# Mutations in a minibinder against chorismate mutase

The target is a chorismate mutase from Spirochaetota, an enzyme of aromatic amino acid biosynthesis. Its site is a largely hydrophobic set of strands bordered by loops and charged side chains.

Target sequence: MELPSTISAIRGAICVQDDVPEQIETAAATLYREILALNALQENEVAFLLITQTSDLKSRNPATGLRKAGYCALTPLFCMQELEIEGMLEKVIRMMVVVHHPMEKTVPVFMHGAEMLRPEFAHPSL

Starting 63-residue minibinder: HHEIEAFGVFFEMNNPDENIRAVLEEMLKMLKEILEREDIDEEERAIVKQAIEVIEKILEELQ

This is the structural model for those sequences.
């Protein structure tokens, strides 16, 4: 007997132009807001966030941007620096929003250059 | 308000009603479920596995 899923995870990514604190903060807040909006989620549905950034982004923790924008007041934030992988896109913040209930459909969000990581999500199907 | 900065990771929680070990253990359970029960691609899988490894190390240090 197979047990049903109890949670869902929604992925997203956003690029920043420069390793500048304000750009990292703004990018993190923008990505999170779009993930919630496009998936019709409210913050109390979010169990936690897993946030990563590439090693060339060092000037700010993206979690700070979320808190400063007034998001995730009670939501646990887990931030990691990504492992160096050959051919990776530069200056990327990635986010996984873990929701504490199943969702029939999720909408991944890749924006501001990060569409190249998932071209199939960035373009309408043709 | 709790913060952990270790193993290249920053973890933060602000809920005064929650214990940090309990939150990390629940996150670990959810991440393992994501690996087992949801369709994820290879990039998602690698990120989730990395997070699991770090959380397990943090939990060992909290003993």
């Amino acid at each position: 007997m197979e047990l049903p899923s109890t949670i869902s995870a929604i992925r997203g990514a956003i690029c920043v132009q420069d390793d500048v604190p304000e750009q990292i903060e703004t990018a993190a807040a923008t990505l999170y807001r779009e993930i919630l909006a496009l998936n019709a989620l409210q913050e109390n549905e979010v169990a936690f966030l897993l946030i990563t950034q590439t090693s060339d982004l060092k000037s700010r923790n993206p979690a700070t941007g979320l808190r400063k924008a007034g998001y995730c007041a009670l939501t646990p934030l887990f931030c990691m620096q990504e492992l160096e992988i050959e051919g990776m896109l530069e200056k990327v913040i990635r986010m996984m929003v873990v929701v504490h209930h199943p969702m029939e459909k999720t909408v991944p969000v890749f924006m501001h250059g990060a569409e190249m990581l998932r071209p199939e999500f960035a373009h309408p199907s043709l | 308000h709790h913060e952990i900065e270790a193993f290249g990771v920053f973890f933060e929680m602000n809920n005064p009603d929650e214990n940090i070990r309990a939150v990390l253990e629940e996150m670990l359970k959810m991440l393992k479920e994501i690996l087992e029960r949801e369709d994820i691609d290879e990039e998602e899988r690698a990120i989730v596995k990395q997070a699991i490894e770090v959380i397990e190390k943090i939990l060992e240090e909290l003993q």

A binder strand pairs with the backbone of target Leu77 and Cys79, while two helices cover target Ile7, Phe48, Leu50, Phe78, Met80 and Met96. All structures and binding outcomes here are computational predictions, and none has been measured. Each step mutates the parent, the best binder so far.

## The paired strand and the helices

Step 1 changes glycine 8 to glutamate and methionine 27 to arginine. Binder Gly8, in a loop, grazes target Cys79, Met80 and Gln81; Met27, on the first helix, rests against target Phe48 and Phe78. The variant is predicted to bind far worse and is dropped. No reliable pose emerges, but burying a charge against aromatic rings is a plausible cause.

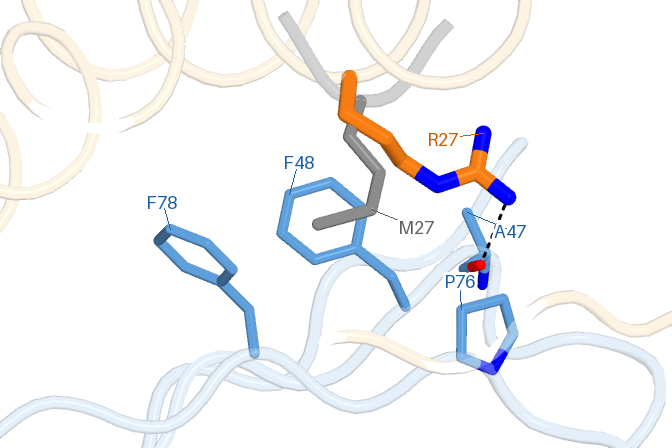
Methionine 27 to arginine near target Phe48 and Phe78, with the old side chain gray, the new one orange and target residues blue. In every panel, a dashed line is a polar contact in that particular model; the description keeps to bonds found in a majority of the models.

Step 2 combines phenylalanine 10 to arginine with leucine 31 to tryptophan. On the binder strand, Phe10 touches target Asn61 and pairs with Cys79; binder Leu31 meets target Phe48. The predicted loss is large, so the parent stays. The arginine keeps the backbone bond but leaves Asn61, and the tryptophan contacts target Leu50, Met96 and Val98 instead of Phe48. Lost packing or excess bulk could be responsible.

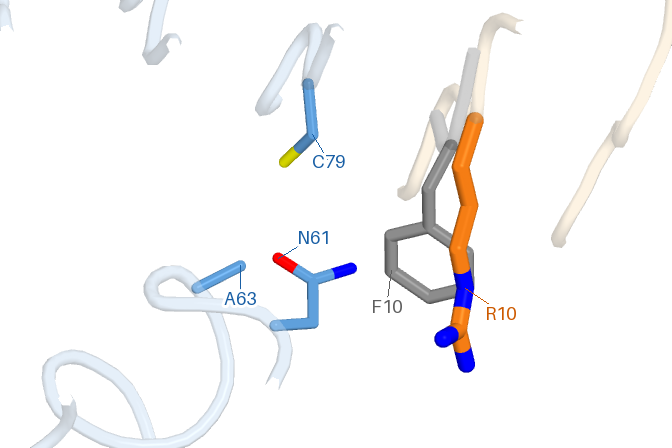
Phenylalanine 10 to arginine beside target Asn61, Ala63 and Cys79.

Step 3 changes the same phenylalanine 10 to tyrosine, and arginine 37 to methionine at a loop position that only brushes target Ser5. This design is predicted to bind better and becomes the parent. Tyr10 retains the old contacts and adds packing against target Ala63 and Cys79, while Met37 settles on target Ser8 and Ala9. Binder Asp39 also engages target Arg11 and Arg118. Closer packing at either position may explain the gain.

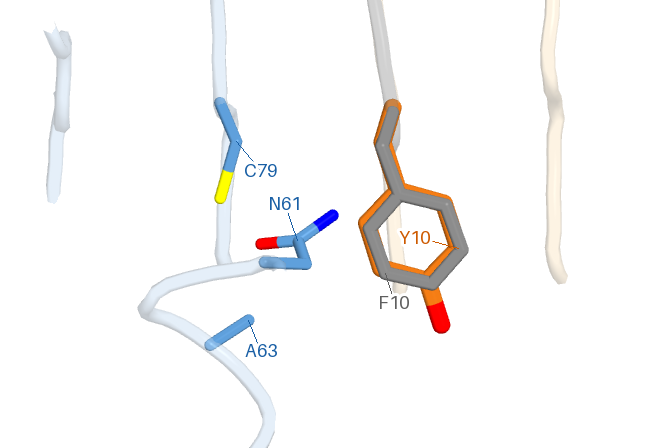
Phenylalanine 10 to tyrosine beside target Asn61, Ala63 and Cys79.

Step 4 introduces methionine 30 to leucine and glutamate 43 to glutamine. Met30 touches target Ile7, Ala47, Phe48 and Val98; Glu43, on the second helix, forms a salt bridge with target Arg94. Predicted binding is about unchanged, and neither mutation is kept. The leucine reaches only Ile7 and Phe48. The glutamine trades the salt bridge for a hydrogen bond to target Glu82, perhaps an even exchange.

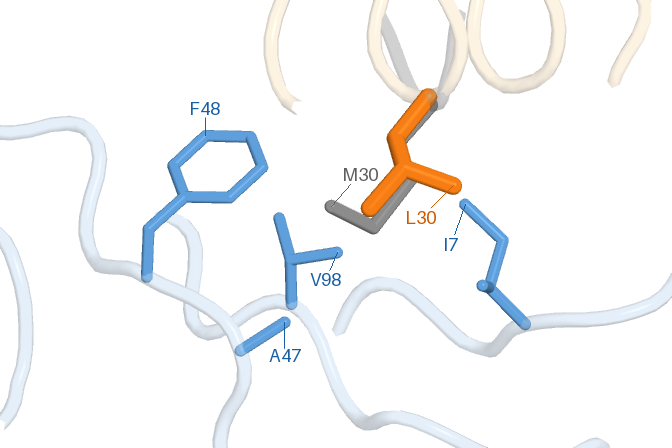
Methionine 30 to leucine among target Ile7, Ala47, Phe48 and Val98.

Step 5 mutates phenylalanine 11 to tyrosine and glutamate 12 to glycine, both in the strand. Phe11 lies on target Pro76 and Phe78, while Glu12 forms a salt bridge with target Arg67 and pairs with Leu77. The variant comes out behind in the prediction and is discarded. Both positions lose nearly all contact, and binder Tyr10 switches its backbone partner from target Cys79 to Leu77. The strand appears to slip, possibly because glycine supports strands poorly.

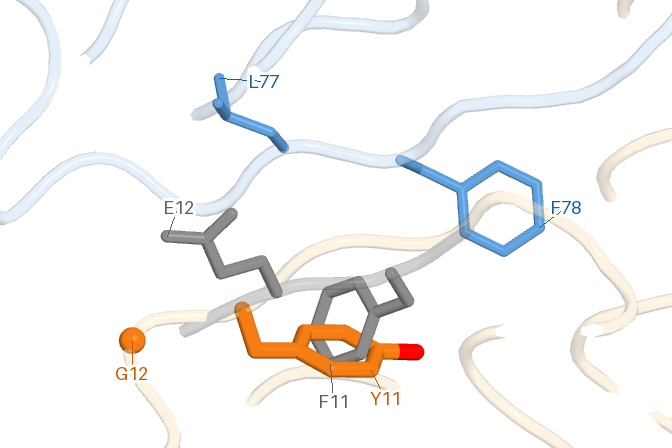
Glutamate 12 to glycine and phenylalanine 11 to tyrosine near target Leu77 and Phe78, with the old binder laid onto the new pose.

## The loops and neighboring helix positions

Step 6 changes asparagine 15 to valine and aspartate 39 to alanine. Asn15 touches target Leu74; Asp39 makes a salt bridge with target Arg11 and a backbone hydrogen bond to Arg118. Together the mutations are predicted to diminish binding greatly, and the parent stands. The valine has no stable contact, the alanine offers only a backbone bond to Arg11, and binder Met37 shifts from target Ala9 to Ile7. Removing an acid beside two arginines may contribute, though its effect is not isolated.

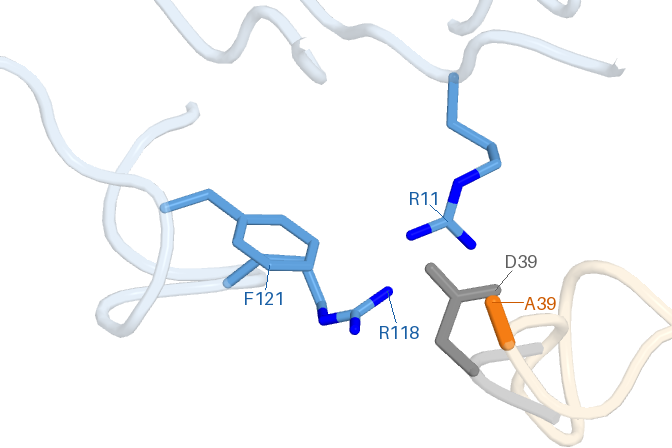
Aspartate 39 to alanine near target Arg11, Arg118 and Phe121.

Step 7 tries methionine 30 to aspartate and glutamate 43 to arginine, replacing the residues that meet the target's Ile7 patch and Arg94, respectively. The predicted effect is roughly neutral, and the parent is retained. Asp30 loses target Ala47 and Val98 but hydrogen bonds to His100. Arg43 forms a salt bridge with target Glu82 while lying near the like charge of Arg94. These benefits and costs may cancel.

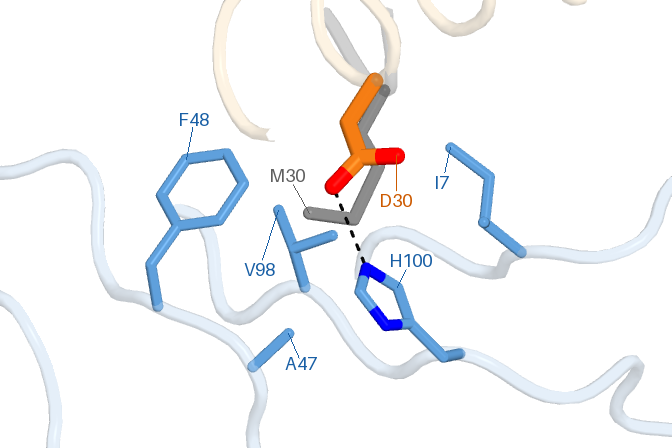
Methionine 30 to aspartate near target Ile7, Phe48 and His100.

Step 8 pairs methionine 37 to phenylalanine with glutamine 50 to tyrosine. Met37 covers target Ser8 and Ala9, and Gln50, on the second helix, touches target Met80. The prediction hardly moves, so neither is adopted. The phenylalanine keeps only Ala9 and the tyrosine stays on Met80, suggesting that the rings find no additional surface.

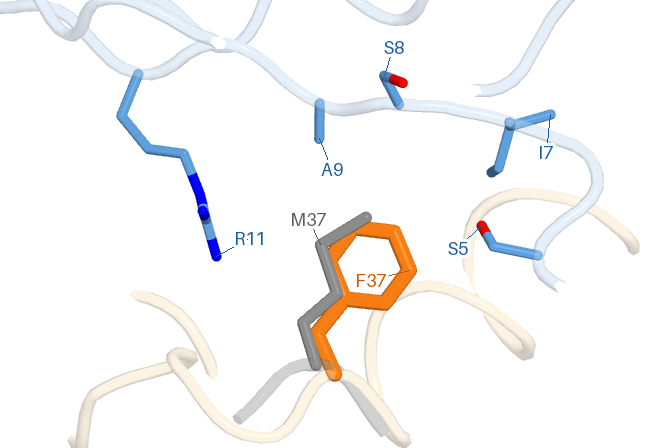
Methionine 37 to phenylalanine near target Ile7, Ser8 and Ala9.

Step 9 changes valine 9 to alanine and glutamate 43 to arginine. Val9, in the binder strand, contacts target Phe78 and Met80; Glu43 pairs with target Arg94. The result is a predicted gain, and both mutations enter the parent. The alanine retains only Phe78. Arg43 forms a salt bridge with target Glu82, lies against Ile85 and bonds to the Leu83 backbone, despite nearby Arg94. Binder Gln50 also gains a bond to the target Gln81 backbone. Since Arg43 brought no gain alongside Asp30, either that aspartate masked a benefit or the smaller residue 9 contributes here.

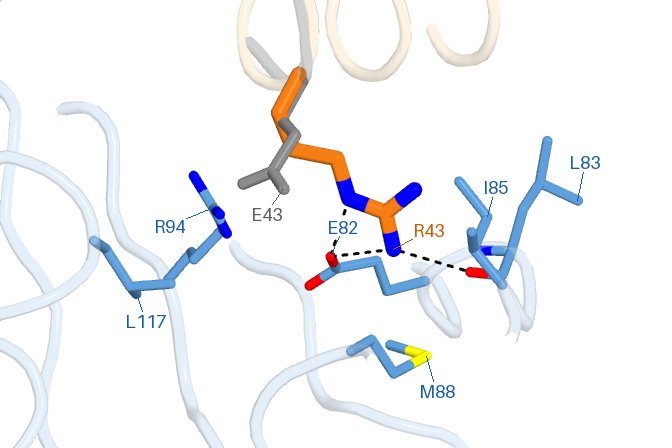
Glutamate 43 to arginine among target Glu82, Leu83, Ile85 and Arg94.

Step 10 introduces asparagine 14 to arginine and isoleucine 55 to valine. Asn14, in a loop, hydrogen bonds to the target Ala73 backbone; Ile55, on the second helix, touches target Phe78. Predicted binding stays level, and the parent remains. The arginine moves against target Arg67, a like charge, while the valine still reaches Phe78. The lost hydrogen bond seems dispensable.

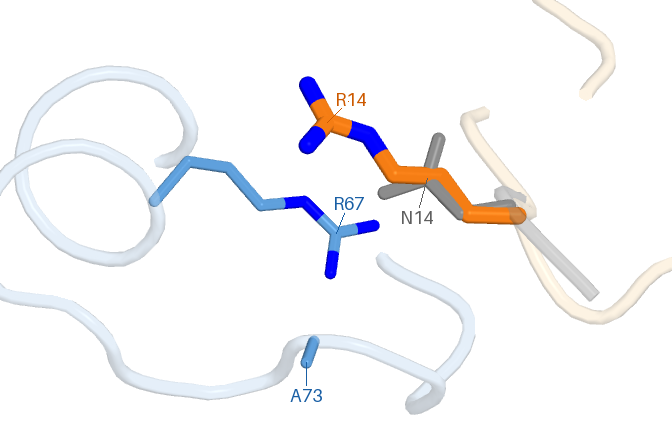
Asparagine 14 to arginine near target Arg67 and Ala73.

Step 11 repeats asparagine 14 to arginine, now with methionine 30 to leucine, altering the contacts to target Ala73 and the Ile7 patch. There is no clear predicted change, and neither is carried forward. Arg14 again approaches target Arg67, and Leu30 gives up target Ala47 and Val98. Covering Ile7 and Phe48 may be enough at this position.

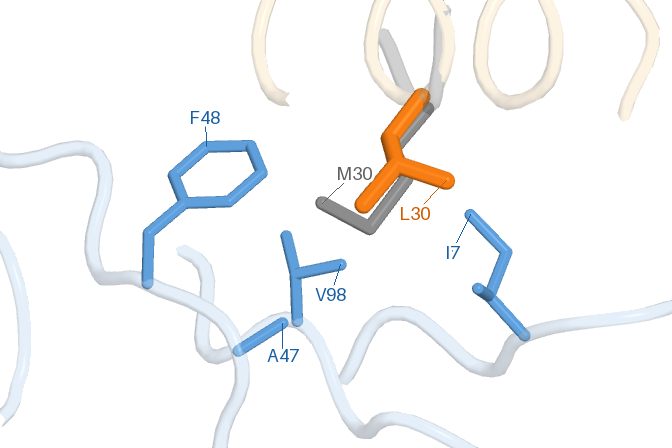
Methionine 30 to leucine beside target Ile7, Ala47, Phe48 and Val98.

Step 12 combines methionine 30 to leucine, on that same patch, with alanine 46 to isoleucine, at a second-helix position lacking stable target contact. The variant is predicted to bind about as well as the parent and is set aside. Leu30 behaves as before, and Ile46 only skims target Leu83 and Ile85, probably too lightly to matter.

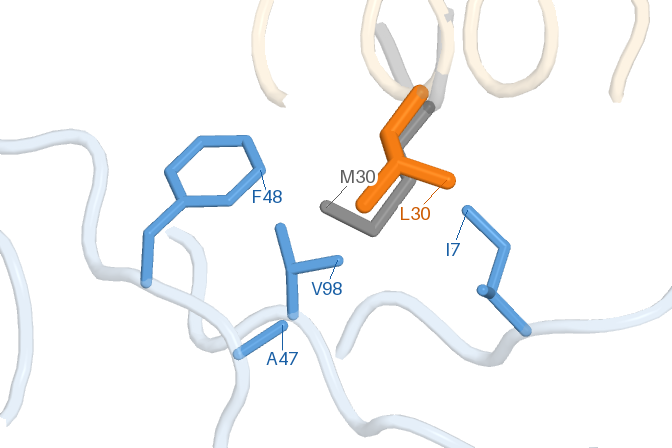
Methionine 30 to leucine, shown with target Ile7, Ala47, Phe48 and Val98.

## The second helix and the interface edges

Step 13 mutates tyrosine 10 to glutamate and alanine 51 to glutamate. Tyr10 pairs with and leans on target Cys79; Ala51 sits against target Leu50, Phe78 and Met80. The predicted effect is strongly negative, and the variant is rejected. Glu10 keeps the backbone pairing and bonds to target Asn61, but Glu51 loses target Met80 and the pose shifts, breaking contacts elsewhere. A large charged group in a snug hydrophobic position is a likely cause, although Glu10 may share the blame.

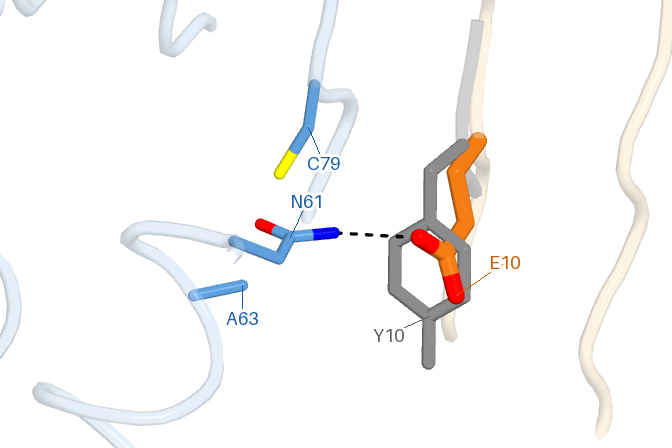
Tyrosine 10 to glutamate near target Asn61, Ala63 and Cys79.

Step 14 changes glutamate 44 to aspartate and valine 54 to isoleucine. Glu44 forms salt bridges with target Arg11 and Arg118, and Val54 touches target Phe78. The prediction is essentially a tie, leaving the parent in place. The aspartate keeps Arg11, loses Arg118 and touches target Met96; the isoleucine stays on Phe78. Both preserve the original chemistry, which may explain the tolerance.

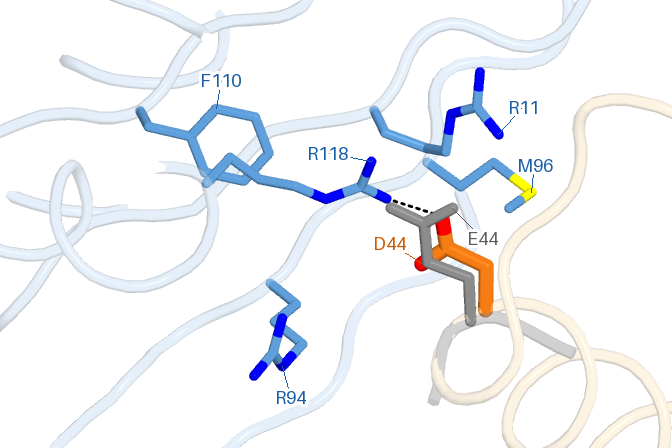
Glutamate 44 to aspartate near target Arg11, Met96 and Arg118.

Step 15 tries glutamate 44 to glutamine and glutamine 50 to methionine. Glu44 bridges those two arginines, while Gln50 touches target Met80 and Leu83 and bonds to the Gln81 backbone. No appreciable gain or loss is predicted, and the parent stays. The new residues keep only packing against Arg11 and Met80, respectively. Binder Asp41 takes over from Asp39 in pairing with target Arg11, so neighboring acids may compensate for one another.

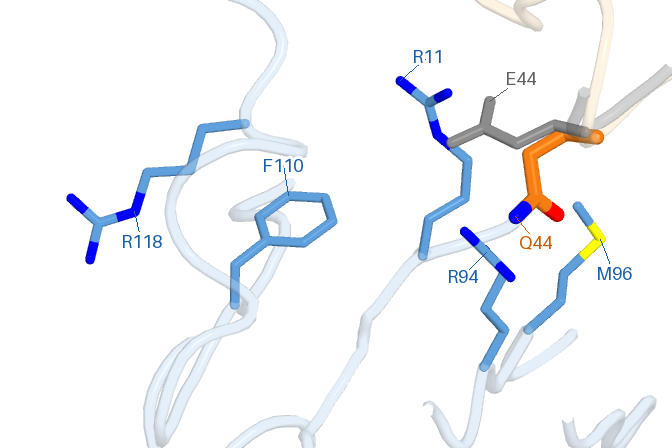
Glutamate 44 to glutamine near target Arg11, Met96 and Arg118.

Step 16 introduces asparagine 15 to leucine and glutamate 33 to glutamine. Asn15 contacts target Leu74; Glu33, on the first helix, hydrogen bonds to target Thr6 and touches Ile7. Predicted binding is similar, so neither is kept. The leucine adds target Pro76, and the glutamine preserves both contacts, which apparently need no charge.

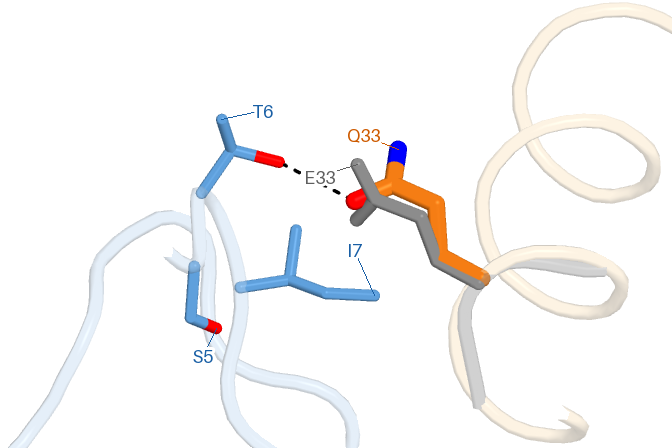
Glutamate 33 to glutamine beside target Ser5, Thr6 and Ile7.

Step 17 changes glutamine 50 to aspartate and valine 54 to leucine. The glutamine engages target Met80, Gln81 and Leu83, and the valine meets target Phe78. The variant comes out about even in the prediction and is not adopted. Asp50 scarcely reaches Met80, but Leu54 moves onto it, and binder Ile58 picks up Phe78. This repacking may offset the lost contacts.

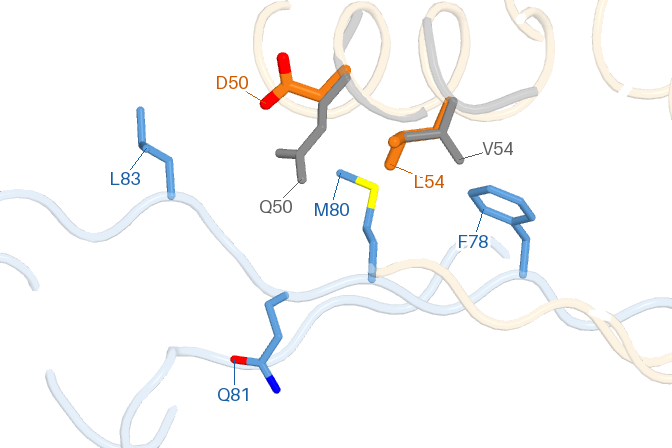
Glutamine 50 to aspartate and valine 54 to leucine near target Phe78, Met80, Gln81 and Leu83.

Step 18 mutates tyrosine 10 to serine and arginine 43 to alanine. Tyr10 lies on target Cys79, and Arg43 contacts target Glu82, Leu83, Ile85 and Arg94. Little change is predicted, and the parent is retained. The serine keeps the backbone pairing and bonds to target Asn61, while the alanine merely grazes Arg94. The contacts do not explain why losing so much costs so little.

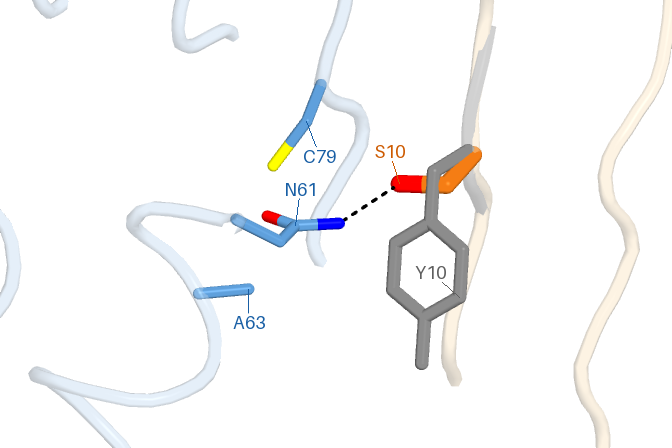
Tyrosine 10 to serine near target Asn61, Ala63 and Cys79.

## The whole interface

The best design is that of step 9, which carries valine 9 to alanine, phenylalanine 10 to tyrosine, arginine 37 to methionine and glutamate 43 to arginine. It is predicted to bind far better than the start, with a confidently modelled interface.

Final sequence: HHEIEAFGAYFEMNNPDENIRAVLEEMLKMLKEILEMEDIDERERAIVKQAIEVIEKILEELQ

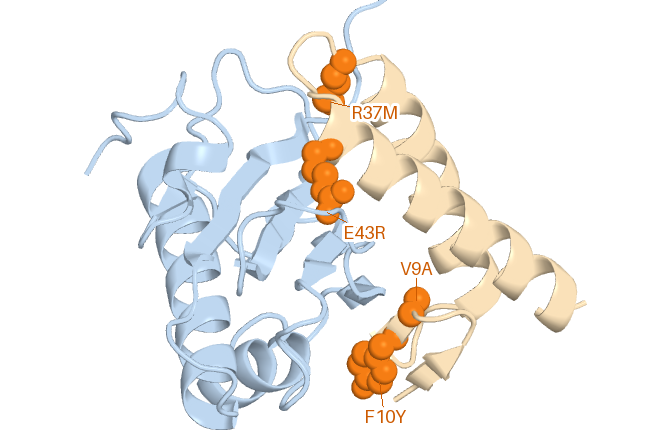
The final complex, with the target pale blue, the binder pale orange and side chains that differ from the start as orange spheres.

The predictions favor a binder whose strand pairs through positions 10 and 12 with target Cys79 and Leu77, supported by Phe11 on target Pro76 and Phe78 and by Glu12 opposite target Arg67. They also favor nonpolar side chains at binder positions 27, 31, 34, 47, 48, 51, 54 and 55, covering the hydrophobic surface around target Phe48, Leu50, Phe78 and Met96.

At the edges, the favored design places acids at 39, 41 and 44 toward target Arg11 and Arg118, and a hydrophobic residue at 37 against target Ala9. Binder Tyr10 with Met37, and Ala9 with Arg43, bring predicted gains as pairs, although Tyr10 and Arg43 can be replaced together at little cost. Binder positions 14, 30, 33, 44, 46 and 50 tolerate the substitutions tried.

The changes to avoid, each inferred from a double mutation, are charge at binder position 27 or 51, a bulky ring at 31 together with arginine at 10, glycine at 12 beside tyrosine at 11, and removal of the acid at 39 alongside valine at 15.